# Minibinder design against zinc resistance-associated protein

The target was zinc resistance-associated protein from Pseudomonadota, or possibly one domain of it. The site combined its methionine-rich N-terminal segment with a helical surface of mixed hydrophobic, polar and charged residues. All structures and outcomes here were predicted by computation, and none was measured in an assay.

Target sequence: MMDDDMMGMMGGMMHGSGPIGMLDLTDDQRAKINKIQDEQRKKNWDAMGKIMDEQSKLRDLYAADKRDPKIIGAVYGTIFNLKRQMIEATIDAQNRMEALLTDQQRQELKQSRRGTGGSRMGPGGARGGMMR

Starting binder, 85 residues in three helices: MTREEMKERFFEIADDAAEIYGFYPEDQLDYLARFAASDLLDELVIILFGMLGGKISKKALEEMKKEAEEVMEEFVKEVRERLSQ

This is the structural model for those sequences.
């Protein structure tokens, strides 16, 4: 169960910083980056809770004897909009954090980044149409 | 979907959530795990809906919910064991 990829993900989750936290940051850079990450997390945690509430509605709607496509579609629309907001906040936070880095630190981060953002963040072509 | 496939999918969802939507501090593990379980269950419901020609029984939904919760609990246990090392 716990292969190298799973151990890498657990390490990132446990530290809460992701790839940018692995850089050799000055104390000033780290303080500012932590503040940006904390602001982003608060927004995204609120959105994740709302997504889970909407997903609970979907499960009931799919199990109903009659399924209204407009009602189901509206719930999906809410979920998609919440995920869009989370992605926007994450990209904005990443941009602000990267602006605090030196050119050398940015190159190190670029080399360490996971490559296929489209397959993780885009439409679900790699994942059968489900959003990530 | 087998239990092992559910575990792999759960891990992918949790990893994506941590990376795409923001990395979580250690004290938010339960919240991340609940999000991943809810997302996995949503995927299972859609798959089952397609396989069963548009009908999902209450029993099938409860069974899927139980399986997703068990996978979630295993994930949380494994992560916490790693943290204690």
């Amino acid at each position: 169960m716990m292969d190298d990829d799973m151990m890498g993900m657990m390490g990132g989750m446990m530290h809460g910083s992701g790839p940018i936290g692995m850089l050799d940051l000055t104390d000033d850079q780290r303080a500012k980056i932590n503040k940006i990450q904390d602001e982003q997390r608060k927004k995204n945690w609120d959105a994740m809770g709302k997504i889970m509430d909407e997903q609970s509605k979907l499960r009931d709607l799919y199990a109903a004897d009659k399924r209204d496509p407009k009602i189901i579609g509206a719930v999906y629309g809410t979920i998609f909009n919440l995920k869009r907001q989370m992605i926007e906040a994450t990209i904005d936070a990443q941009n602000r954090m990267e602006a605090l880095l030196t050119d050398q630190q940015r190159q190190e981060l670029k080399q360490s980044r996971r490559g296929t953002g489209g397959s993780r963040m885009g439409p679900g072509g790699a994942r059968g149409g489900m959003m990530r | 979907m087998t239990r092992e496939e559910m575990k792999e999918r759960f891990f992918e969802i949790a990893d994506d959530a941590a990376e795409i939507y923001g990395f979580y501090p250690e004290d938010q593990l339960d919240y991340l795990a609940r999000f991943a379980a809810s997302d996995l269950l949503d995927e299972l419901v859609i798959i089952l809906f397609g396989m069963l020609g548009g009908k999902i029984s209450k029993k099938a939904l409860e069974e899927m919910k139980k399986e997703a919760e068990e996978v979630m609990e295993e994930f949380v246990k494994e992560v916490r064991e790693r943290l204690s090392q």

Each variant was made from the best design so far, called the parent, and compared with it. All edits were to the binder, and they were carried forward only where stated.

## The middle of helix 2

Carrying Asp39→Glu, the binder was predicted to attach more firmly. Both side chains hydrogen-bonded to target Gln55 and formed a salt bridge with target Lys83. Glutamate's extra methylene may have let it reach the same partners more comfortably, although packing also changed elsewhere, with binder Phe23 gaining target Asn44. This variant became the parent.

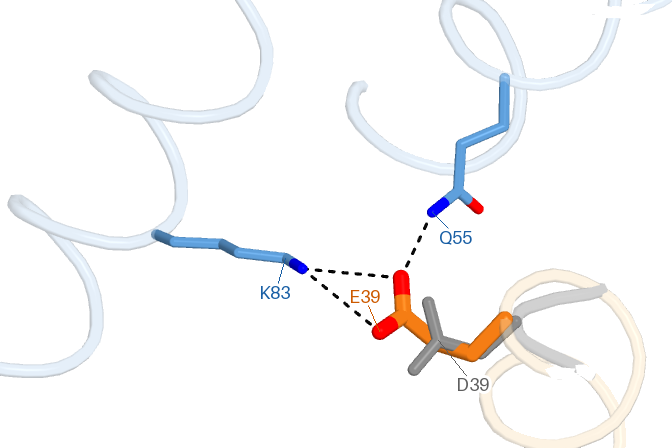
Asp39→Glu beside target Gln55 and Lys83, with the old side chain in gray, the new one in orange and target residues in blue. Dashes in these pictures mark polar contacts in a single prediction; the text counts only contacts that most of the models share.

## Helix 1, the loops and their neighbors

Together, Phe11→Tyr, Pro25→Gly and Met72→Lys enhanced predicted affinity. Phe11 had rested against target Asp5, Met6 and Met9, whereas Tyr11 kept only Met6. Pro25 had packed against target Met13, which Gly25 merely grazed, and position 72 had no lasting contact in either form. Glycine may have let the loop settle differently, since neighboring binder Tyr24 gained target Ser17, but its effect was not isolated. All three edits were kept.

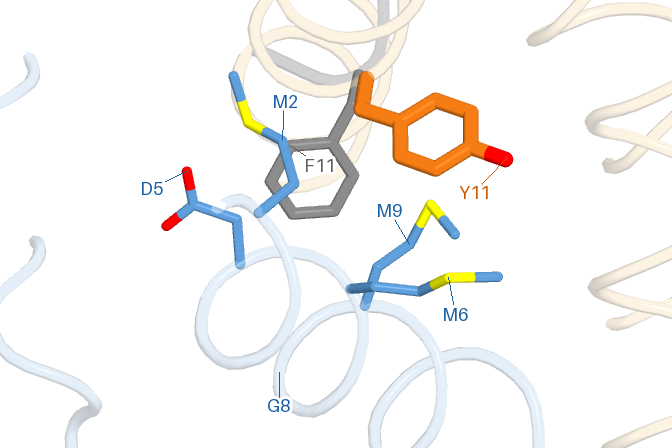
Phe11→Tyr near target Asp5, Met6 and Met9.

In the Tyr21→Asn variant, modelled recognition of the target was about as good as the parent's. Tyr21 had packed against target Met86 and made backbone hydrogen bonds to Gln40 and Asn44, while Asn21 simply lay against Asn44. Binder Phe23 also lost its packing. New contacts from binder Ala18, Ile20 and Tyr24 may have compensated. The parent retained tyrosine.

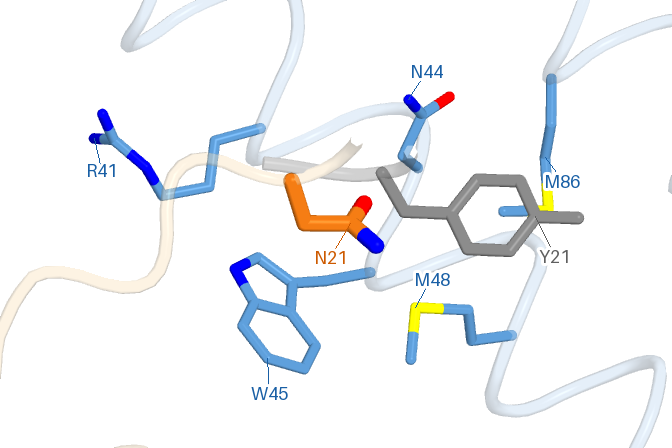
Tyr21→Asn near target Asn44, Met48 and Met86, with the old binder laid onto the new pose.

With Asp16→Glu, Leu32→Gln and Phe75→Met, the computed complex appeared less stable than the parent's. Position 16 had no steady partner before or after, and position 32 only brushed target Met13. Phe75 had packed against target Met9, a contact Met75 did not maintain. Losing an aromatic ring and adding a polar amide plausibly suited this methionine-rich patch poorly.

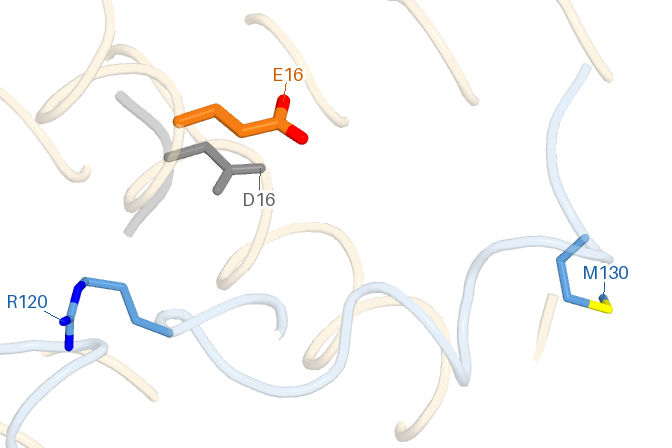
Asp16→Glu with target Arg120 and Met130.

The reversal Tyr11→Phe was predicted to be roughly affinity-neutral. Both rings lay against target Met6, and phenylalanine also reached Asp5. The hydroxyl therefore seemed dispensable, which suggested that the earlier gain owed more to Gly25 or Lys72. Tyr11 stayed.

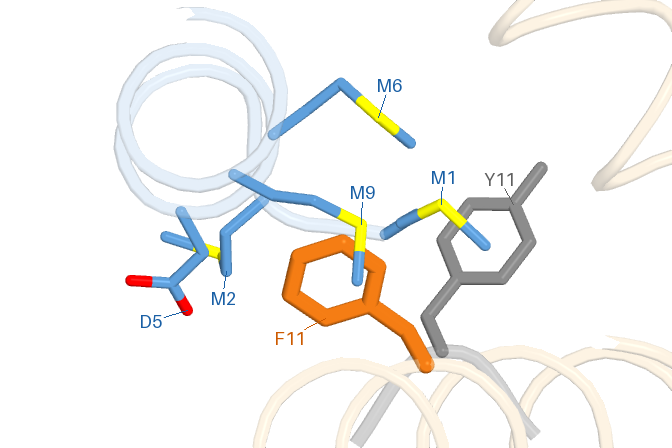
Tyr11→Phe among target Met2, Asp5, Met6 and Met9.

The combined effect of Glu12→Ser, Leu41→Lys and Gly54→Ser was to lower predicted affinity. Position 12 gave up only a faint contact with target Asp5. Lys41 packed against target Arg59 as leucine had, but placed a positive charge beside another. Ser54 lost the backbone hydrogen bond that glycine had made to target Arg67, perhaps because serine permits fewer loop conformations. Either of the last two changes could explain the decline.

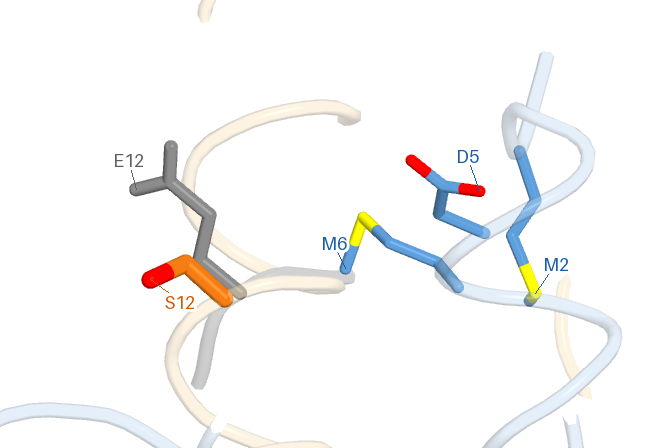
Glu12→Ser with target Met2, Asp5 and Met6.

Carrying Glu8→Phe, Tyr11→His and Phe49→Leu, the binder was expected to attach about as firmly as the parent. Phe8 skimmed target Met1, where glutamate had made no steady contact, and His11 kept target Met6 while adding Met2. Leu49 held on to target Tyr62 but lost Arg67. Positions 11 and 49 thus appeared to tolerate some change, though opposing effects could have cancelled.

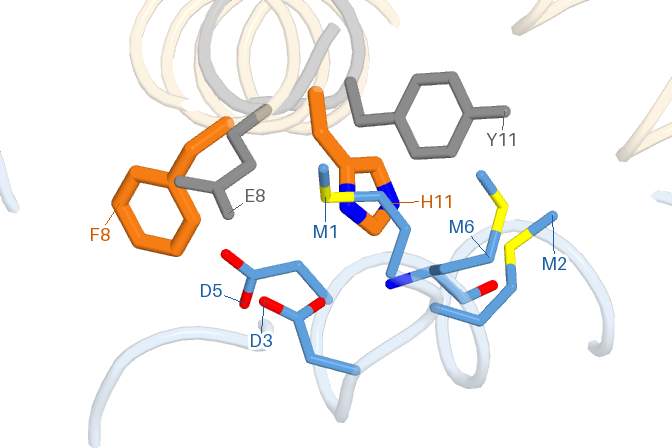
Tyr11→His and Glu8→Phe near target Met1, Met2 and Met6.

The substitutions Ala17→Val, Gly22→Glu and Phe23→Met sharply reduced predicted affinity. The variant could not be placed reliably on the target, so its contacts were unknown. In the parent, Ala17 had no steady partner, Gly22 lay lightly against target Gln40 and Arg41, and Phe23 nestled against target Asn44, Trp45 and Met48. Removing that ring or adding a charged side chain at the glycine may have disrupted the loop's fit.

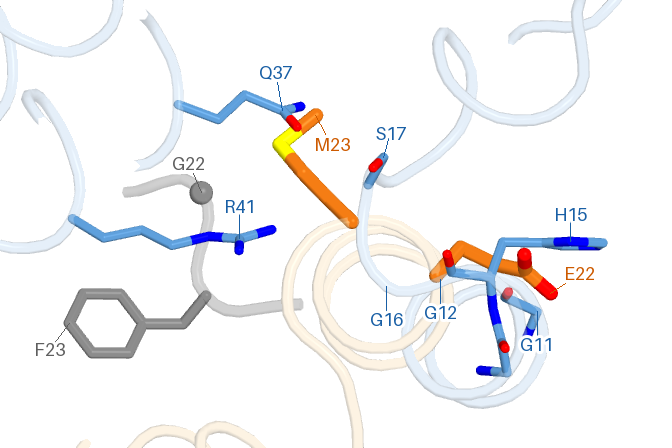
Phe23→Met and Gly22→Glu with target His15, Gly16, Gln37 and Arg41, the variant laid onto the earlier design's pose.

In the variant with Glu19→Asp, Tyr24→Phe and Ser38→Ala, predicted recognition was poorer. The binder shifted on the target, and position 19 exchanged one set of marginal contacts for another. Tyr24 had covered target Gly12, Ser17, Gly18 and Pro19, whereas Phe24 met Met13 and Pro19. Ala38 still touched target Met52 but lacked serine's hydrogen bonds to Gln55 and, through the backbone, Arg59. Either missing hydroxyl could have mattered.

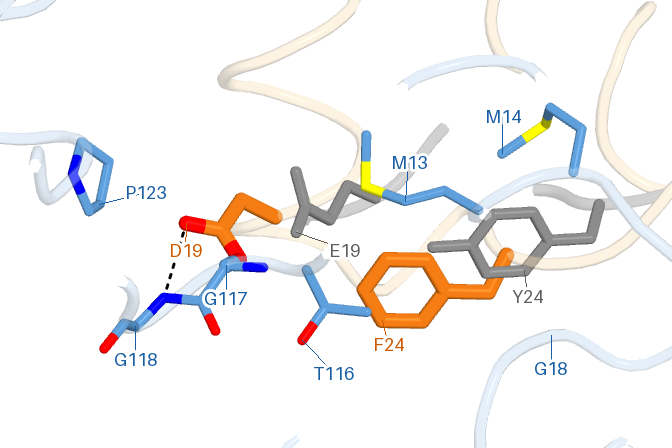
Tyr24→Phe and Glu19→Asp with target Met13, Gly18, Thr116 and Gly118.

## The Trp45 patch of the target

With Tyr31→Arg, the modelled complex appeared more stable than the parent's. Arginine preserved the hydrogen bond to the backbone of target Trp45 and the packing against Trp45 and Met52, while giving up Met48 and Gly49. Elsewhere, binder Tyr21 took up target Met48, and binder Glu26 formed a backbone hydrogen bond with target Met13. Arginine's long stem and hydrogen-bonding tip can do much of what tyrosine does. Its charge may also have suited nearby target Asp46, although no salt bridge was seen. The edit was kept.

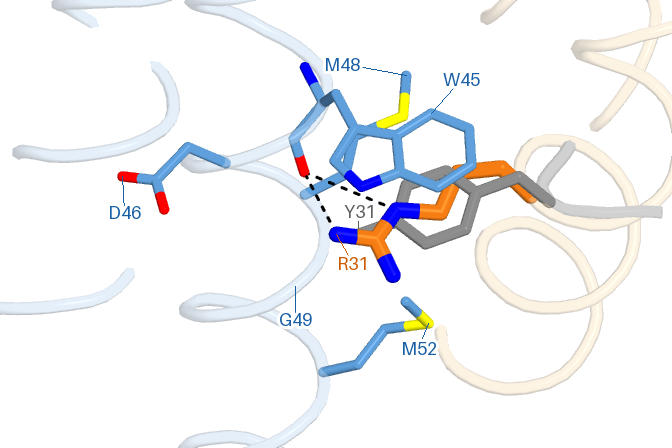
Tyr31→Arg beside target Trp45, Asp46, Met48, Gly49 and Met52.

## Helix 3, the loops and the polar contacts of helix 2

Arg82→Tyr was classed as about neutral for predicted affinity. Tyrosine kept arginine's packing against target Met2 and Met10 and added Met7, while binder Leu83 lost Met10. Contact with the methionines seemed to be redistributed without net benefit, and the parent was unchanged.

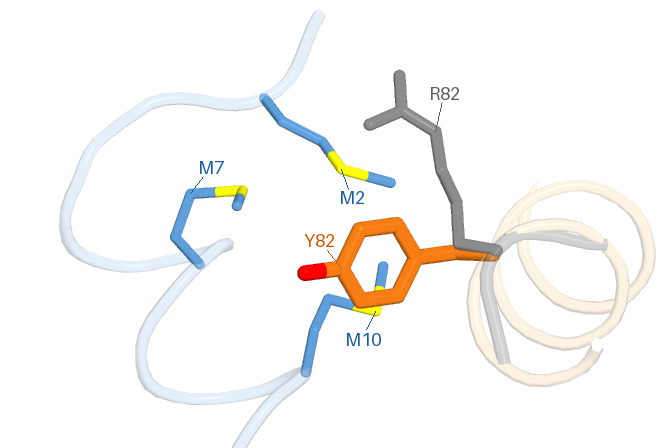
Arg82→Tyr among target Met2, Met7 and Met10.

Introducing Asp16→Asn, Phe23→Leu and Glu39→Tyr lowered computed affinity greatly. No trustworthy bound arrangement emerged. In the parent, Asp16 had formed salt bridges with target Arg120 and Arg132, Glu39 had paired with target Lys83, and Phe23 had lain against the Trp45 patch. The edits removed both charges and the ring at once, so their shares of the loss could not be separated.

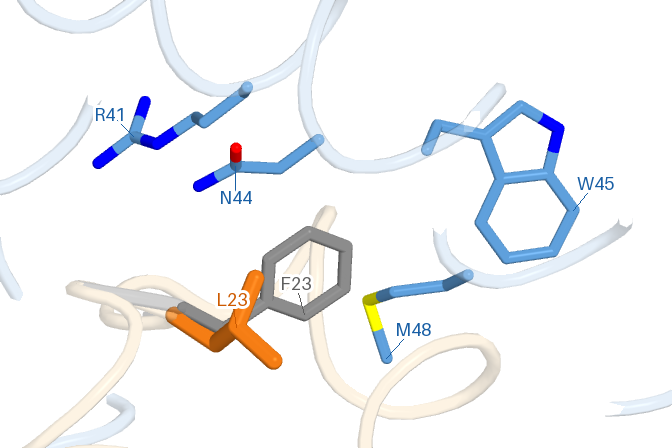
Phe23→Leu with target Arg41, Asn44, Trp45 and Met48.

Carrying Ile56→Leu, the binder was predicted to hold the target less firmly. Isoleucine had only grazed target Tyr62 and Ala63, whereas leucine packed against Ala63, and binder Lys55 gained a salt bridge with target Asp65. These contacts did not explain the decline.

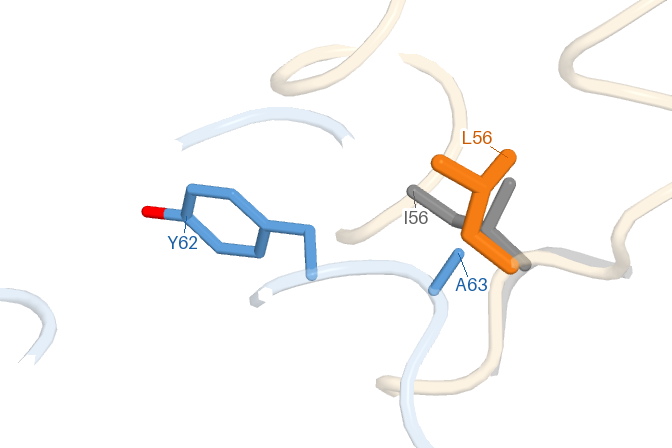
Ile56→Leu beside target Tyr62 and Ala63.

The combination of Gln28→Tyr, Asp42→Asn and Arg82→Tyr enhanced predicted affinity. Tyr28 met target Arg41 and Trp45 as glutamine had, but offered them a broad aromatic face. Asp42 had made only glancing contacts, while Asn42 packed against target Gln55 and Arg59 and hydrogen-bonded to Arg59. Position 82 moved from target Met2 and Met10 to Met7. Because Arg82→Tyr had been neutral alone, the gain more likely came from position 28, position 42 or both. All three edits passed into the parent.

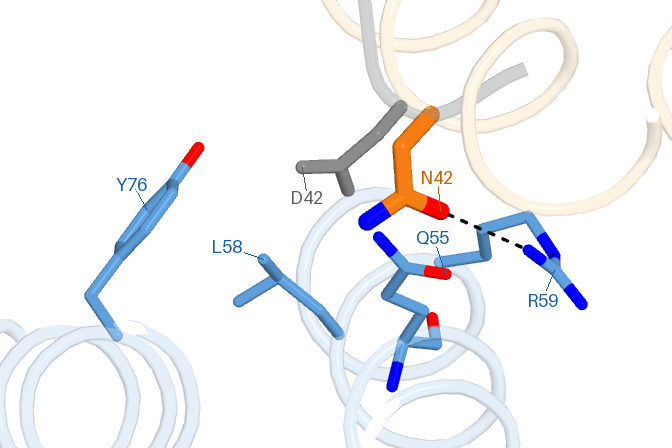
Asp42→Asn with target Gln55, Leu58, Arg59 and Tyr76.

## The target's N-terminal methionines

In the variant with Tyr11→Phe, Gly25→Ser and Tyr82→Lys, modelled recognition was poorer. Phe11 added target Asp5 and Met9 to the Met6 contact, and Lys82 traded target Met7 for Met10. Ser25, like glycine, hardly met the target, but nearby binder Gly22 lost its hydrogen bond to target Gln40, and binder Phe23 lost target Arg41. Since positions 11 and 82 had tolerated single edits, a disturbance of the loop by serine was a reasonable, unproven explanation.

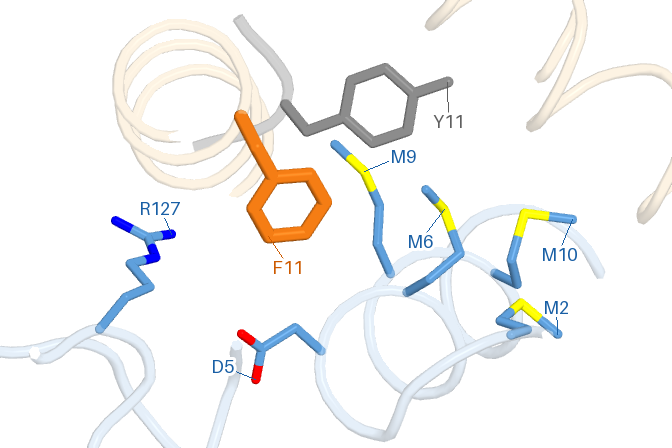
Tyr11→Phe near target Asp5, Met6, Met9 and Met10.

## The target's helical face

With Arg31→Val, Asn42→Asp and Gly54→Tyr, the computed complex appeared far less stable than the parent's. Val31 still touched target Trp45 but neither bonded to its backbone nor reached Met52. Asp42 lost the hydrogen bond to target Arg59 despite its complementary charge, and Tyr54 lost the backbone bond to target Arg67. The large drop probably reflected several weakened sites along the interface.

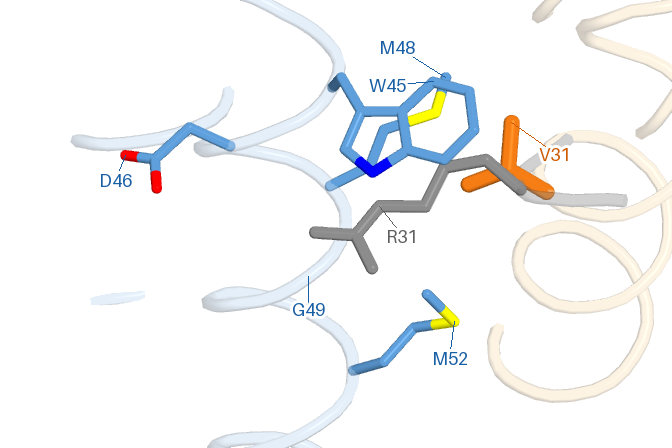
Arg31→Val beside target Trp45, Gly49 and Met52.

The set Glu19→Leu, Ile20→Val and Arg31→Glu was predicted to be affinity-reducing. Leu19 packed against target Arg120, which glutamate had only brushed, and position 20 stayed in light contact with target Ile87 and Thr90. Glu31, like valine, kept the packing against target Trp45 but lost the hydrogen bond and Met52. A carboxylate cannot donate a hydrogen bond to a backbone carbonyl, which made this edit a likely contributor.

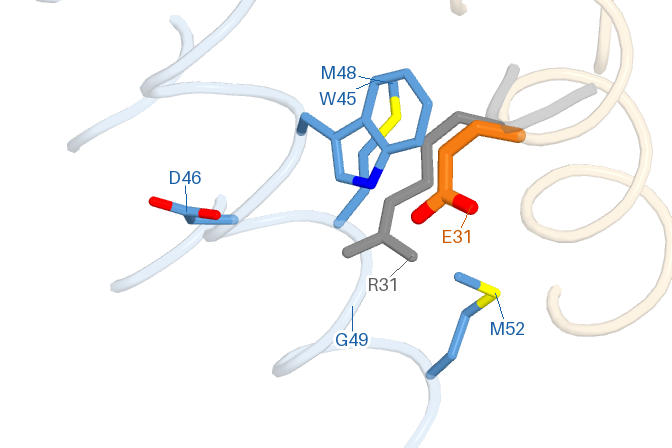
Arg31→Glu beside target Trp45, Asp46 and Met52.

What Phe23→Lys, Tyr28→Arg and Val79→Gln did was lower predicted affinity steeply. The binder shifted, and position 23 left the Trp45 patch for target His15 and Gly16. Arg28 replaced aromatic packing with a positive charge close to target Arg41, and Gln79 lost valine's contact with target Met10. Each edit put a charged or polar group where a ring or hydrocarbon had packed, so all three may have contributed.

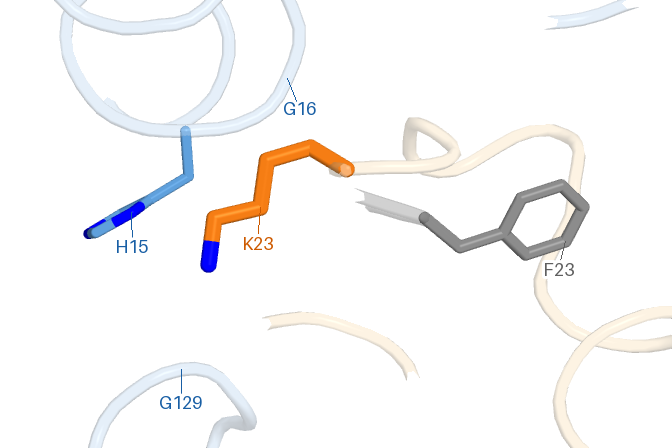
Phe23→Lys with target His15, Gly16 and Gly129, the old binder laid onto the new pose.

## The whole interface

The best design was the variant that introduced Tyr28, Asn42 and Tyr82, having inherited Tyr11, Gly25, Arg31, Glu39 and Lys72. It was predicted to bind far better than the starting binder, and its interface was modelled with confidence.

Final sequence: MTREEMKERFYEIADDAAEIYGFYGEDYLDRLARFAASELLNELVIILFGMLGGKISKKALEEMKKEAEEVKEEFVKEVREYLSQ

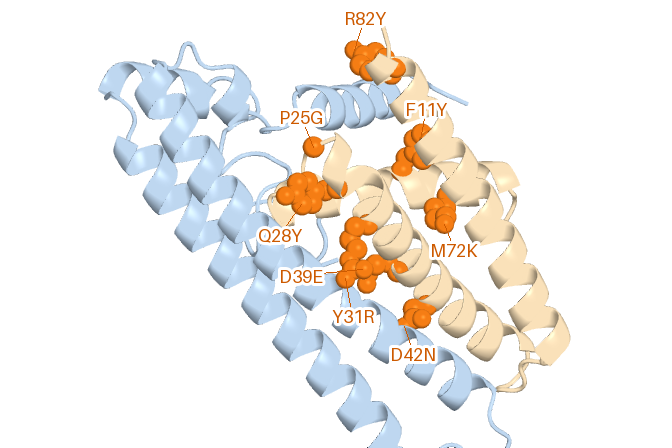
The final complex, with the target in pale blue, the binder in pale orange and side chains that differ from the start as orange spheres.

The predictions favored aromatic packing on the target's helical face, with binder Phe23 and Tyr28 around target Arg41 and Trp45, and binder Phe35, which was never varied, against target Met48, Ile51 and Met52. Every variant that replaced Phe23 fared far worse, although each carried other edits, and its packing was once lost without penalty while the ring remained. Along helix 2, single edits supported arginine at 31, bonding to the backbone of target Trp45, and glutamate at 39, pairing with target Lys83. Combined edits suggested small, neutral hydrogen-bonding side chains at 38 and 42, facing target Gln55 and Arg59, and glycine at loop positions 25 and 54.

Binder positions 11 and 82, facing the N-terminal methionines, were more forgiving. The predictions disfavored leucine at 56 and, with the uncertainty of combined edits, short or acidic side chains at 31, positive charges at 28 and 41 beside the target's arginines, and polar replacements for the hydrophobic residues at 32 and 79.